# Designing a minibinder for the RelE toxin

The target is RelE, the toxin of the bacterial RelEB toxin-antitoxin system.

Target sequence: MNWLFIESTIFMRMRRSYLNDGEFNELQNLLLMYPLTGDVIQGTGGLRKLRFKRGTSGKRGGLRVIYCHRHCAETIYLLAIYRKGEMSDLSPVQKQQIKRFMEAWLDEQT

Starting binder sequence: EVLGKAYYPNGDYLEITNIVKEDGEYYLLADYIRYGEPKEDAIPVKIKLSEEEAKFIKILLGID

Predicted structure:
Amino acid sequence: MNWLFIESTIFMRMRRSYLNDGEFNELQNLLLMYPLTGDVIQGTGGLRKLRFKRGTSGKRGGLRVIYCHRHCAETIYLLAIYRKGEMSDLSPVQKQQIKRFMEAWLDEQT
Amino acid sequence: EVLGKAYYPNGDYLEITNIVKEDGEYYLLADYIRYGEPKEDAIPVKIKLSEEEAKFIKILLGID
């Protein structure tokens, strides 16, 4: 069964600043092969943070991807993408949206 | 108006236009675009969602 990636409004807007189409395809392929590769964010019910390197340069990754994987629905939710060290640059509205998602996600785990 | 996007692994994608509840079931309304084809050839699709999926996706897209 093909996995369906769903972008948040935050991810959709920000991705275009960080990834071209080929790089986004690389991210999708990585998450399809290894959906659990990101580090679990404690207290969130399974949200993960992935350190993603653009292209094949071998340089340390400049990007962080916040996502979660719901295996039984075969869906990967792409929540946010940002440059290393820029997490504080999310607006209060964007942070609240992620918080609301985490709360809803955690509720469904219980 | 496009509220969000979803992608298949082969590069096809959805432009999500709404989430609706009909006869007690939730559905994602979207236009399906094949990789490499113009948006004018998009195919409207209606994808059944669980109540839990609808809850998550509404938040992801900023929908009430």
């Amino acid at each position: 069964m093909n996995w369906l990636f769903i972008e948040s409004t935050i991810f959709m807007r920000m991705r275009r600043s960080y990834l071209n189409d080929g790089e986004f395809n690389e991210l999708q392929n990585l998450l399809l092969m290894y959906p659990l590769t990101g580090d679990v964010i404690q207290g969130t019910g399974g949200l993960r943070k992935l350190r993603f390197k653009r292209g094949t340069s071998g340089k340390r990754g400049g990007l962080r991807v916040i996502y979660c994987h719901r295996h039984c629905a075969e869906t990967i939710y792409l929540l946010a993408i940002y440059r290393k060290g820029e997490m504080s640059d999310l607006s209060p509205v964007q942070k609240q949206q992620i918080k609301r998602f985490m709360e809803a996600w955690l509720d469904e785990q219980t | 108006e496009v509220l969000g996007k979803a992608y298949y692994p082969n590069g096809d994608y959805l432009e999500i236009t709404n989430i609706v509840k009909e006869d007690g079931e939730y559905y994602l309304l979207a236009d399906y675009i094949r990789y490499g084809e113009p948006k004018e050839d998009a195919i409207p699709v209606k994808i059944k969602l669980s109540e839990e999926e609808a809850k998550f996706i509404k938040i992801l897209l900023g929908i009430d």

Every structure and every effect on binding described here comes from computation, not from experiment.

## A binder loop and the first strand

The starting design is our template, the design each candidate is built from and compared with until a better one replaces it. The first candidate changes serine 50 to threonine, at a binder loop position with no lasting hold on the target. Does predicted binding rise?

No, it stays flat. Thr50 finds no partner either, and a backbone hydrogen bond from the binder's Leu61 to the target's Thr9 drops out without evident cost. The template is unchanged.

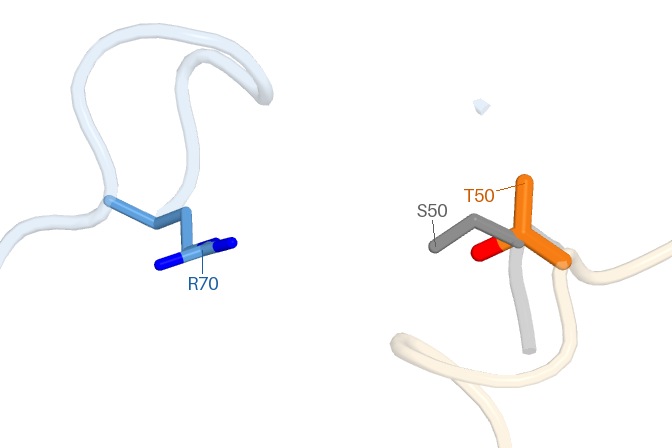
Serine 50 to threonine near the target's Arg70, with the old side chain gray, the new one orange and target residues blue, as in all the close-ups. Here and below, any dashes link polar atoms that lie close in one sampled model; the text counts only contacts that most of the models share.

Next come tyrosine 7 to methionine, proline 9 to isoleucine and lysine 55 to arginine. The binder's Tyr7 pairs its backbone with the target's Phe5 and lies against that residue, Glu7, Phe24 and Gln28. Pro9, in a loop, touches the target's Asn2 and Leu32, while Lys55, in the helix, meets its Ala104 and Glu108. Is the prediction gain, loss or no change?

No change, so the template stays. Met7 keeps only the backbone bond and Ile9 loses contact, while Arg55 adds a salt bridge to the target's Asp107. Either the lost contacts matter little or the new one offsets them.

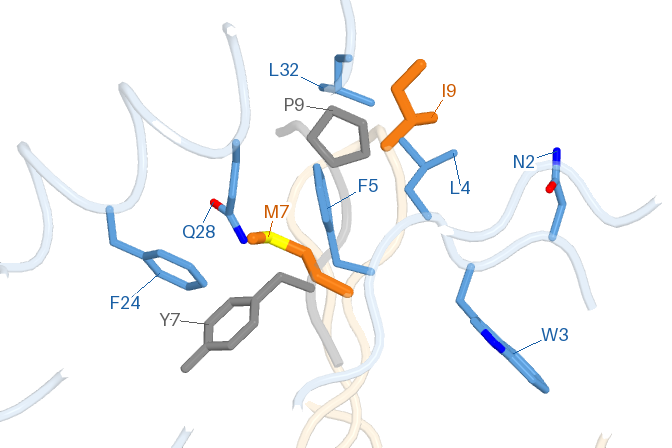
Tyrosine 7 to methionine and proline 9 to isoleucine, with the target's Phe5, Phe24, Gln28 and Leu32.

The binder's Ala6, in its first strand, rests against the target's Leu4 and Ile6. Should changing alanine 6 to leucine make the candidate bind worse than the template?

Yes, it is predicted to bind far worse, and no reliable bound structure emerges. Leucine suits greasy neighbors chemically, so the likely problem is size: the paired strands may leave room for little beyond a methyl group.

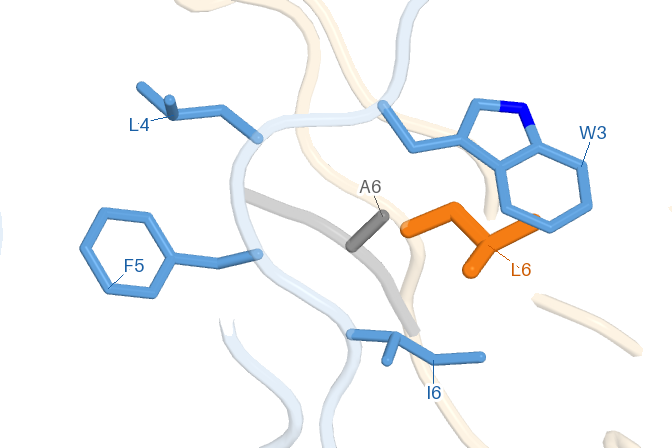
Alanine 6 to leucine beside the target's Leu4, Phe5 and Ile6.

Another candidate combines alanine 6 to phenylalanine, tyrosine 8 to serine and glutamate 53 to tyrosine. Like Ala6, the binder's Tyr8 touches the target's Leu4, whereas Glu53 only grazes its Ala73. Is affinity likely to be gained or lost?

A large loss is predicted, and the binder cannot be placed with confidence. A ring at position 6 fits the crowding explanation, but the other mutations may share the blame.

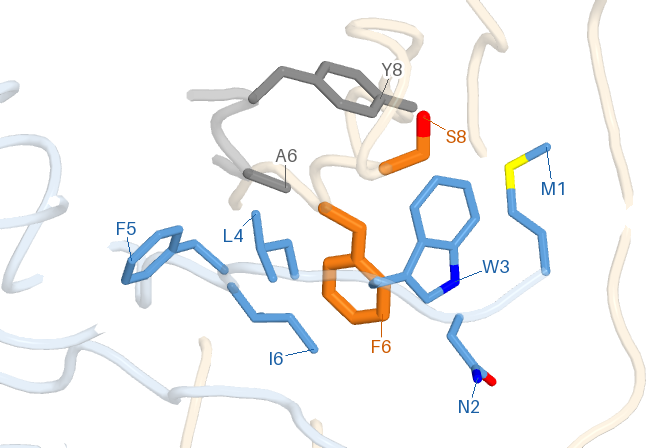
Alanine 6 to phenylalanine and tyrosine 8 to serine, along the target's Met1 to Ile6.

Changing alanine 6 to glutamate, on its own, swaps the methyl group beside the target's Leu4 and Ile6 for an acid. Does stronger binding result?

No, predicted binding weakens sharply, leaving no dependable structure. Glutamate is also larger than alanine, and burying its charge among hydrophobic side chains would probably add to the cost.

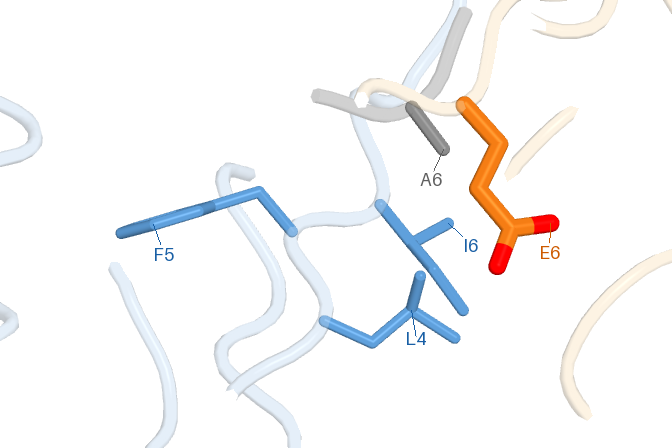
Alanine 6 to glutamate, with the target's Leu4, Phe5 and Ile6.

## The first strand and the end of the helix

Now consider glycine 4 to phenylalanine, lysine 5 to arginine and leucine 60 to methionine. The binder's Gly4 brushes the target's Met12, and Lys5 touches that residue while pairing its backbone with the target's Glu7. Leu60 nestles among the target's Ile6, Ser8, Tyr77, Leu79 and Phe101, its backbone bonded to Thr9 and Gln97. Does computed binding rise?

No, it falls steeply, and the way the partners meet becomes uncertain. With both strand and helix altered, no single mutation can be blamed.

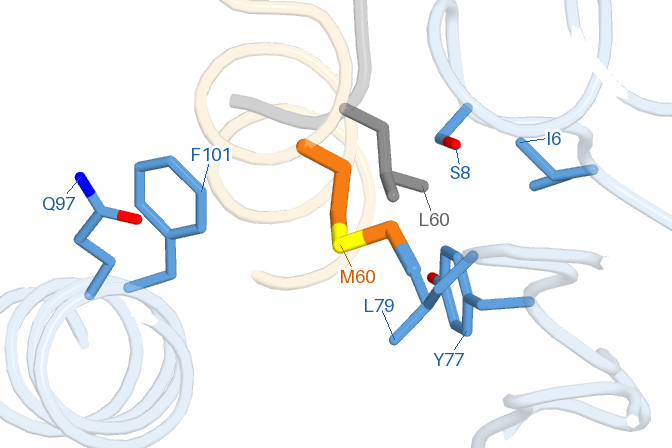
Leucine 60 to methionine among the target's Ile6, Tyr77, Leu79 and Phe101.

A related candidate carries glycine 4 to phenylalanine, lysine 5 to tyrosine and leucine 60 to threonine, so the same contacts near the target's Met12 and Phe101 are at stake. Should we expect gain, loss or no change?

A large predicted loss, again without a credible complex. Threonine is short and polar for a greasy pocket, but this candidate shares Phe4 with the previous one, and that could explain both results.

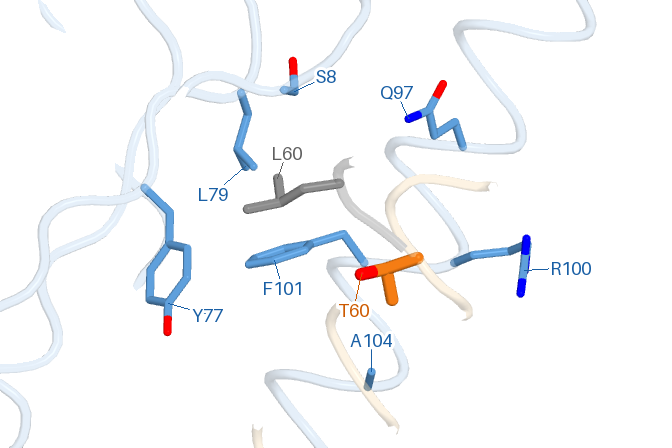
Leucine 60 to threonine, overlaid on the template's pose, with the target's Tyr77, Leu79 and Phe101.

The next mutation is glycine 4 to isoleucine alone, where the binder only skims the target's Met12. Should this candidate bind worse than the template?

Yes, far worse by prediction, with no trustworthy placement. Glycine may be valuable here for taking up no space or for its backbone freedom, which would also count against Phe4.

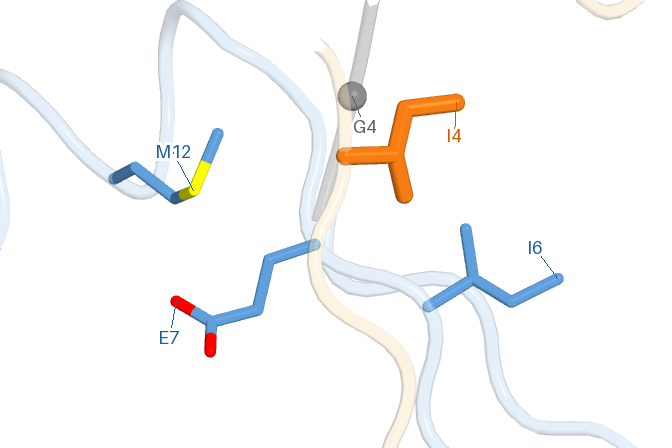
Glycine 4 to isoleucine near the target's Ile6, Glu7 and Met12.

Changing tyrosine 7 to arginine removes the binder ring that lies against the target's Phe5, Glu7, Phe24 and Gln28. Is the candidate likely to gain or lose affinity?

Likely neither: predicted affinity holds, and the template stays. Arg7 keeps the backbone bond and still reaches the target's Phe24 and Gln28, despite approaching the like charge of Arg15. As with methionine, a long side chain seems an adequate substitute, perhaps because the backbone pairing matters more than the ring.

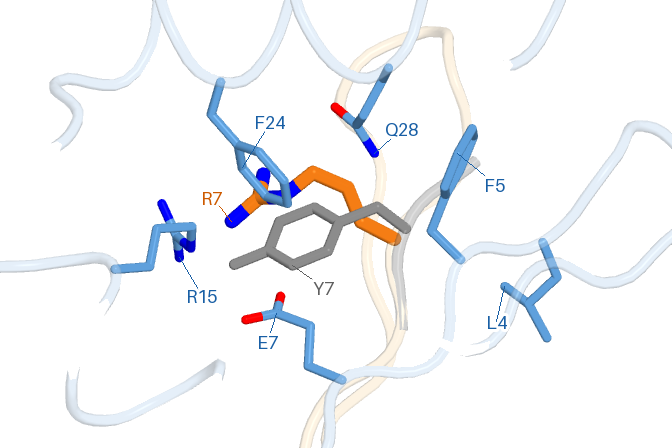
Tyrosine 7 to arginine, with the target's Phe5, Arg15, Phe24 and Gln28.

Take alanine 6 to isoleucine, phenylalanine 56 to leucine and leucine 61 to asparagine together. The binder's Ala6 adjoins the target's Leu4 and Ile6, Phe56 spreads across its Tyr77, Phe101, Ala104, Trp105 and Glu108, and the Leu61 backbone bonds to its Thr9. Is binding stronger than the template's?

No, it is predicted to be much weaker, and no arrangement is convincing. Enlarging position 6 could be enough, so the cost of losing the Phe56 ring remains unknown.

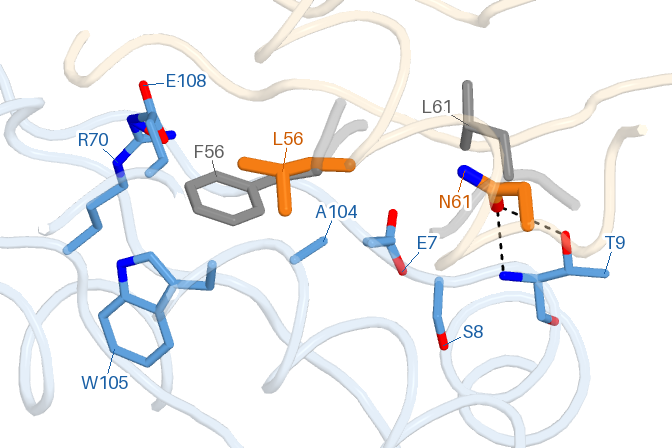
Phenylalanine 56 to leucine and leucine 61 to asparagine, with the target's Thr9, Ala104, Trp105 and Glu108.

## The helix near the target's Arg70

The binder's Glu53 makes only glancing contact with the target's Ala73. Does predicted binding rise after changing glutamate 53 to aspartate?

Yes, it rises greatly, and this candidate becomes the template. Asp53 forms a salt bridge with the target's Arg70, taking over from the binder's Glu52, and a hydrogen bond with the target's Tyr77. The binder's Phe56 and Ile57 also gain contact with those two residues, respectively, although Lys55 loses its bridge to the target's Glu108. In this setting, the shorter acid seems to help seat the helix.

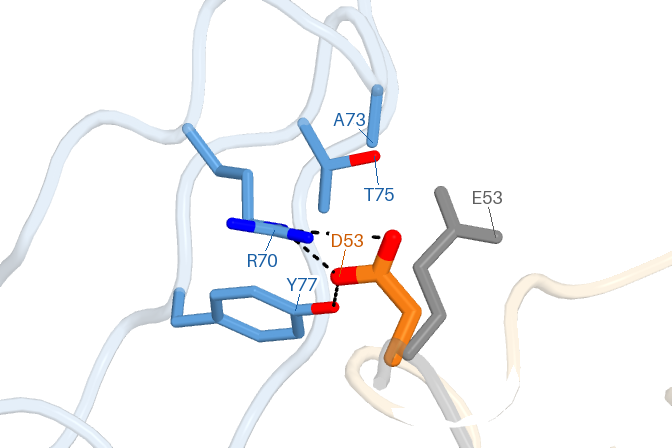
Glutamate 53 to aspartate, with the target's Arg70, Ala73, Thr75 and Tyr77.

With Asp53 carried forward, a candidate adds tyrosine 7 to glutamate, glutamate 52 to aspartate and phenylalanine 56 to tryptophan. The binder's Tyr7 now also hydrogen-bonds to the target's Arg15, Glu52 sits against its like-charged Glu108, and Phe56 lies among its Tyr77, Phe101 and Trp105. Is the forecast gain, loss or no change?

A heavy loss is predicted, with the binder's position unresolved. Tryptophan may be too bulky, or the new acid at position 7 may repel the target's Glu7, but neither effect is isolated.

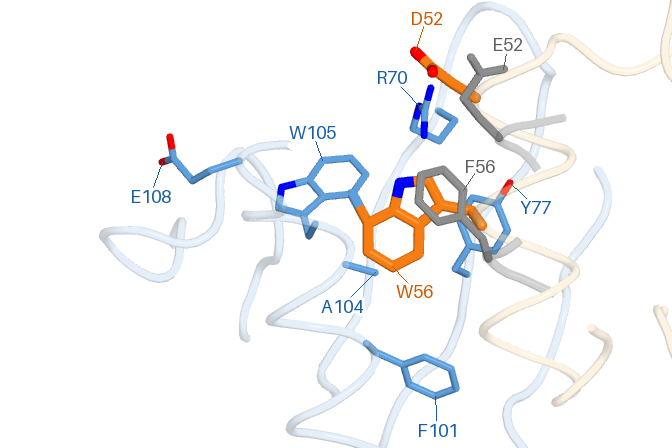
Phenylalanine 56 to tryptophan and glutamate 52 to aspartate, with the target's Arg70, Tyr77, Trp105 and Glu108.

Changing glutamate 52 to lysine reverses the binder's charge next to the target's Glu108. Should the candidate bind worse than the template?

No, it should bind about the same, and the mutation is not kept. Lys52 hydrogen-bonds to the backbone of the target's Glu108, while the binder's Phe56 trades contact with the target's Arg70 and Phe101 for Cys68. Removing the like-charge pairing is apparently not enough by itself.

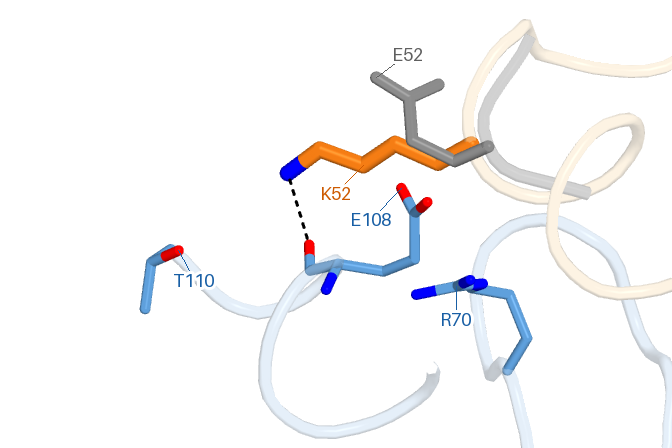
Glutamate 52 to lysine, with the target's Arg70, Glu108 and Thr110.

## Across the strand, helix and tail

Here the mutations are tyrosine 7 to valine, leucine 61 to lysine and aspartate 64 to glutamine. The binder's Tyr7 engages the target's Phe5, Glu7, Arg15 and Phe24, Leu61 lightly touches its Glu7, Thr9 and Gln97, and Asp64 forms a salt bridge with its Arg100. Is affinity likely to go up or down?

Far down, according to the prediction, and no firm structure is found. Valine lacks the reach of the residues tolerated at position 7, though the other mutations could be responsible.

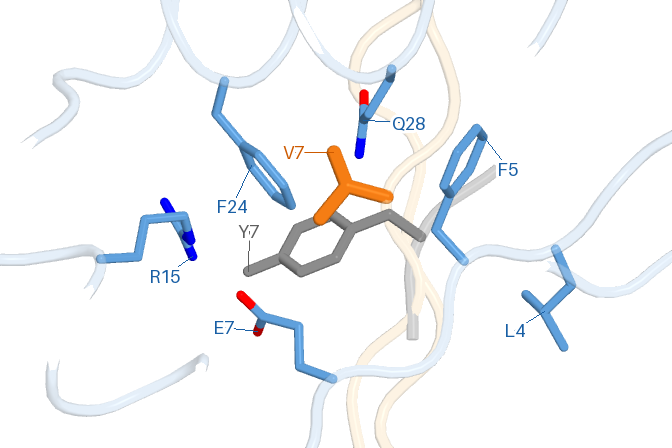
Tyrosine 7 to valine, overlaid on the template's pose, with the target's Phe5, Glu7, Arg15 and Phe24.

The binder's Leu60 occupies the pocket lined by the target's Ser8, Tyr77, Leu79 and Phe101. Does changing leucine 60 to tryptophan bring stronger binding?

No, modelled binding weakens greatly. Trp60 actually touches more of the target, adding Ile6, Leu47 and Leu78, and hydrogen-bonds to the backbones of Ile6 and Leu78. Yet the backbone bonds to the target's Thr9 and Gln97 disappear, suggesting that the large ring pushes the helix end out of place.

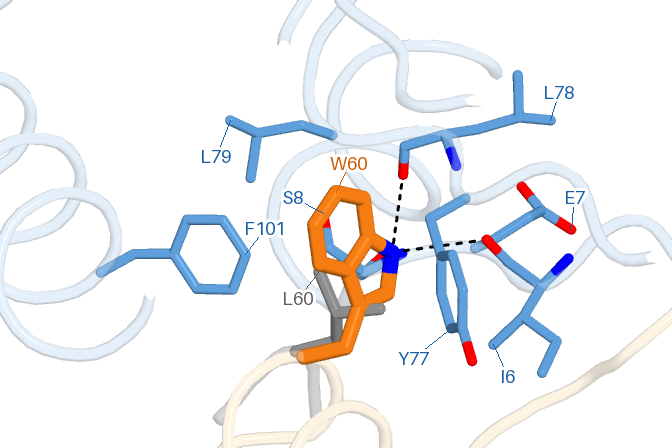
Leucine 60 to tryptophan among the target's Ile6, Tyr77, Leu78, Leu79 and Phe101.

Back in the binder's strand, a candidate changes alanine 6 to arginine, against the target's Leu4 and Ile6. Does predicted binding rise?

No, it falls a long way, with no reliable complex to inspect. Greasy, acidic and basic replacements all fare alike, which points to size as the common problem.

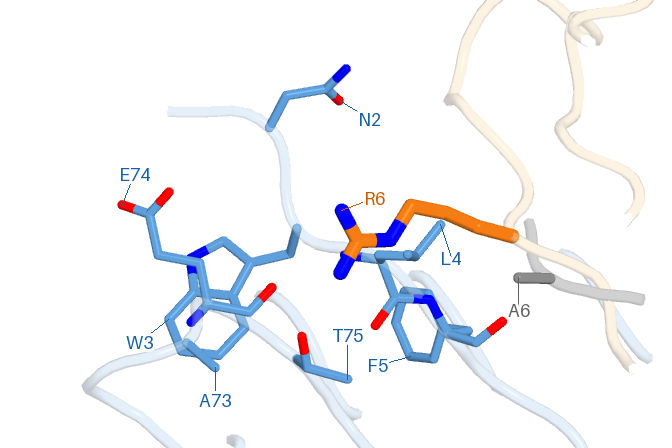
Alanine 6 to arginine, overlaid on the template's pose, with the target's Leu4, Phe5, Ala73 and Glu74.

Now combine glutamate 52 to lysine, aspartate 53 to glutamate and aspartate 64 to asparagine. In the template, Glu52 neighbors the target's Glu108, Asp53 bonds to its Arg70 and Tyr77, and Asp64 pairs with its Arg100. Is the prediction gain, loss or no change?

A gain is predicted, and this candidate becomes the template. Lys52 touches the target's Glu108 and makes a backbone hydrogen bond to its Arg70. Glu53 still touches Arg70 but loses the salt bridge and the Tyr77 bond, and Asn64 has no steady partner.

These contacts do not readily explain the gain. Lys52 alone was neutral beside Asp53, so the benefit may lie in the combination, and Asp53 is evidently not essential.

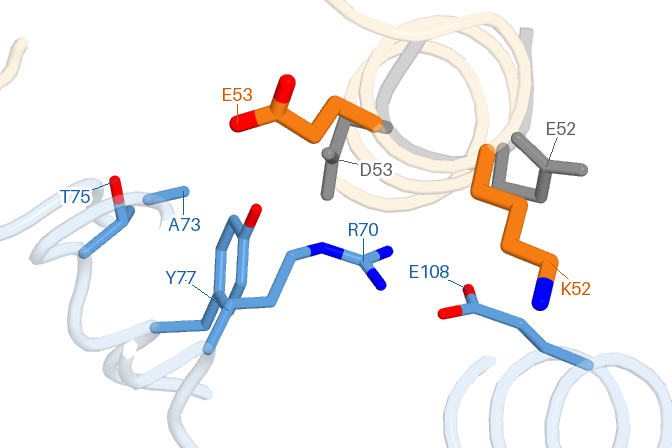
Aspartate 53 to glutamate and glutamate 52 to lysine, with the target's Arg70, Tyr77 and Glu108.

Onto this template go lysine 5 to leucine, proline 9 to arginine and leucine 60 to alanine. The binder's Lys5 meets the target's Glu7 and Met12, Pro9 meets its Asn25 and Leu32, and Leu60 fills the pocket by its Tyr77 and Leu79. Should the candidate bind worse?

Yes, it is predicted to bind worse, so the template stands. Leu5 keeps the backbone pairing, Arg9 shifts to the target's Leu4, and Ala60 no longer reaches its Tyr77 or Leu79. The binder's Ala6 also loses its contacts. An underfilled pocket and a shifted strand are both plausible causes.

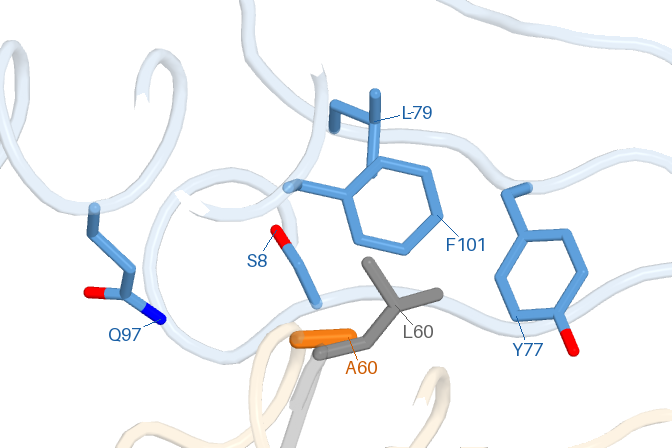
Leucine 60 to alanine, with the target's Ser8, Tyr77, Leu79, Gln97 and Phe101.

## What RelE asks of a binder

The best design combines Lys52, Glu53 and Asn64. Because position 53 has returned to glutamate, it differs from the start only by glutamate 52 to lysine and aspartate 64 to asparagine. It is predicted to bind far better than the starting design, with a confidently modelled interface.

Final binder sequence: EVLGKAYYPNGDYLEITNIVKEDGEYYLLADYIRYGEPKEDAIPVKIKLSEKEAKFIKILLGIN

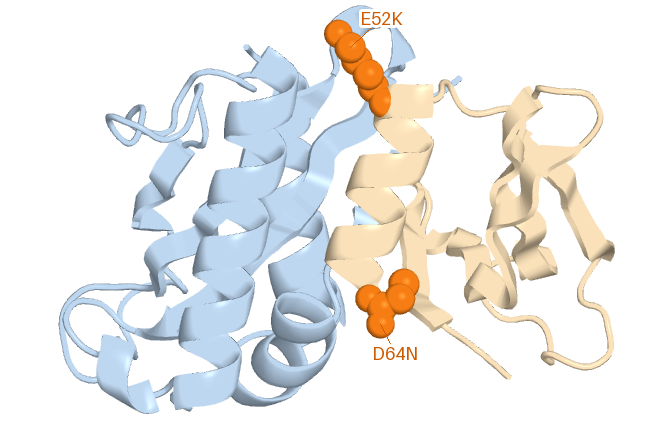
The final complex, with the target pale blue, the binder pale orange and side chains that differ from the start as orange spheres.

The predictions favor a binder strand whose positions 5 and 7 pair by backbone with the target's Glu7 and Phe5. Along that strand they favor glycine at 4 and alanine at 6, and every larger residue tried at either position comes with a large predicted loss. Position 7 is more forgiving, accepting the long side chains of tyrosine, arginine and, alongside other mutations, methionine.

On the helix, the favored binder holds Phe56, Ile57, Ile59 and Leu60 against the target's hydrophobic surface around Tyr77, Leu79, Phe101 and Trp105. Leucine appears the right size at 60, where tryptophan is to be avoided despite its extra contacts. Keeping phenylalanine at 56 is prudent, although its replacements are only seen in combinations.

Near the target's Arg70 and Glu108, the predictions favor an acid at binder position 53 chosen together with the other charges: aspartate with Glu52 and Asp64 or, better still, glutamate with Lys52 and Asn64. These polar edges offer room for tuning, while added bulk at positions 4, 6 and 60 is the clearest thing to avoid.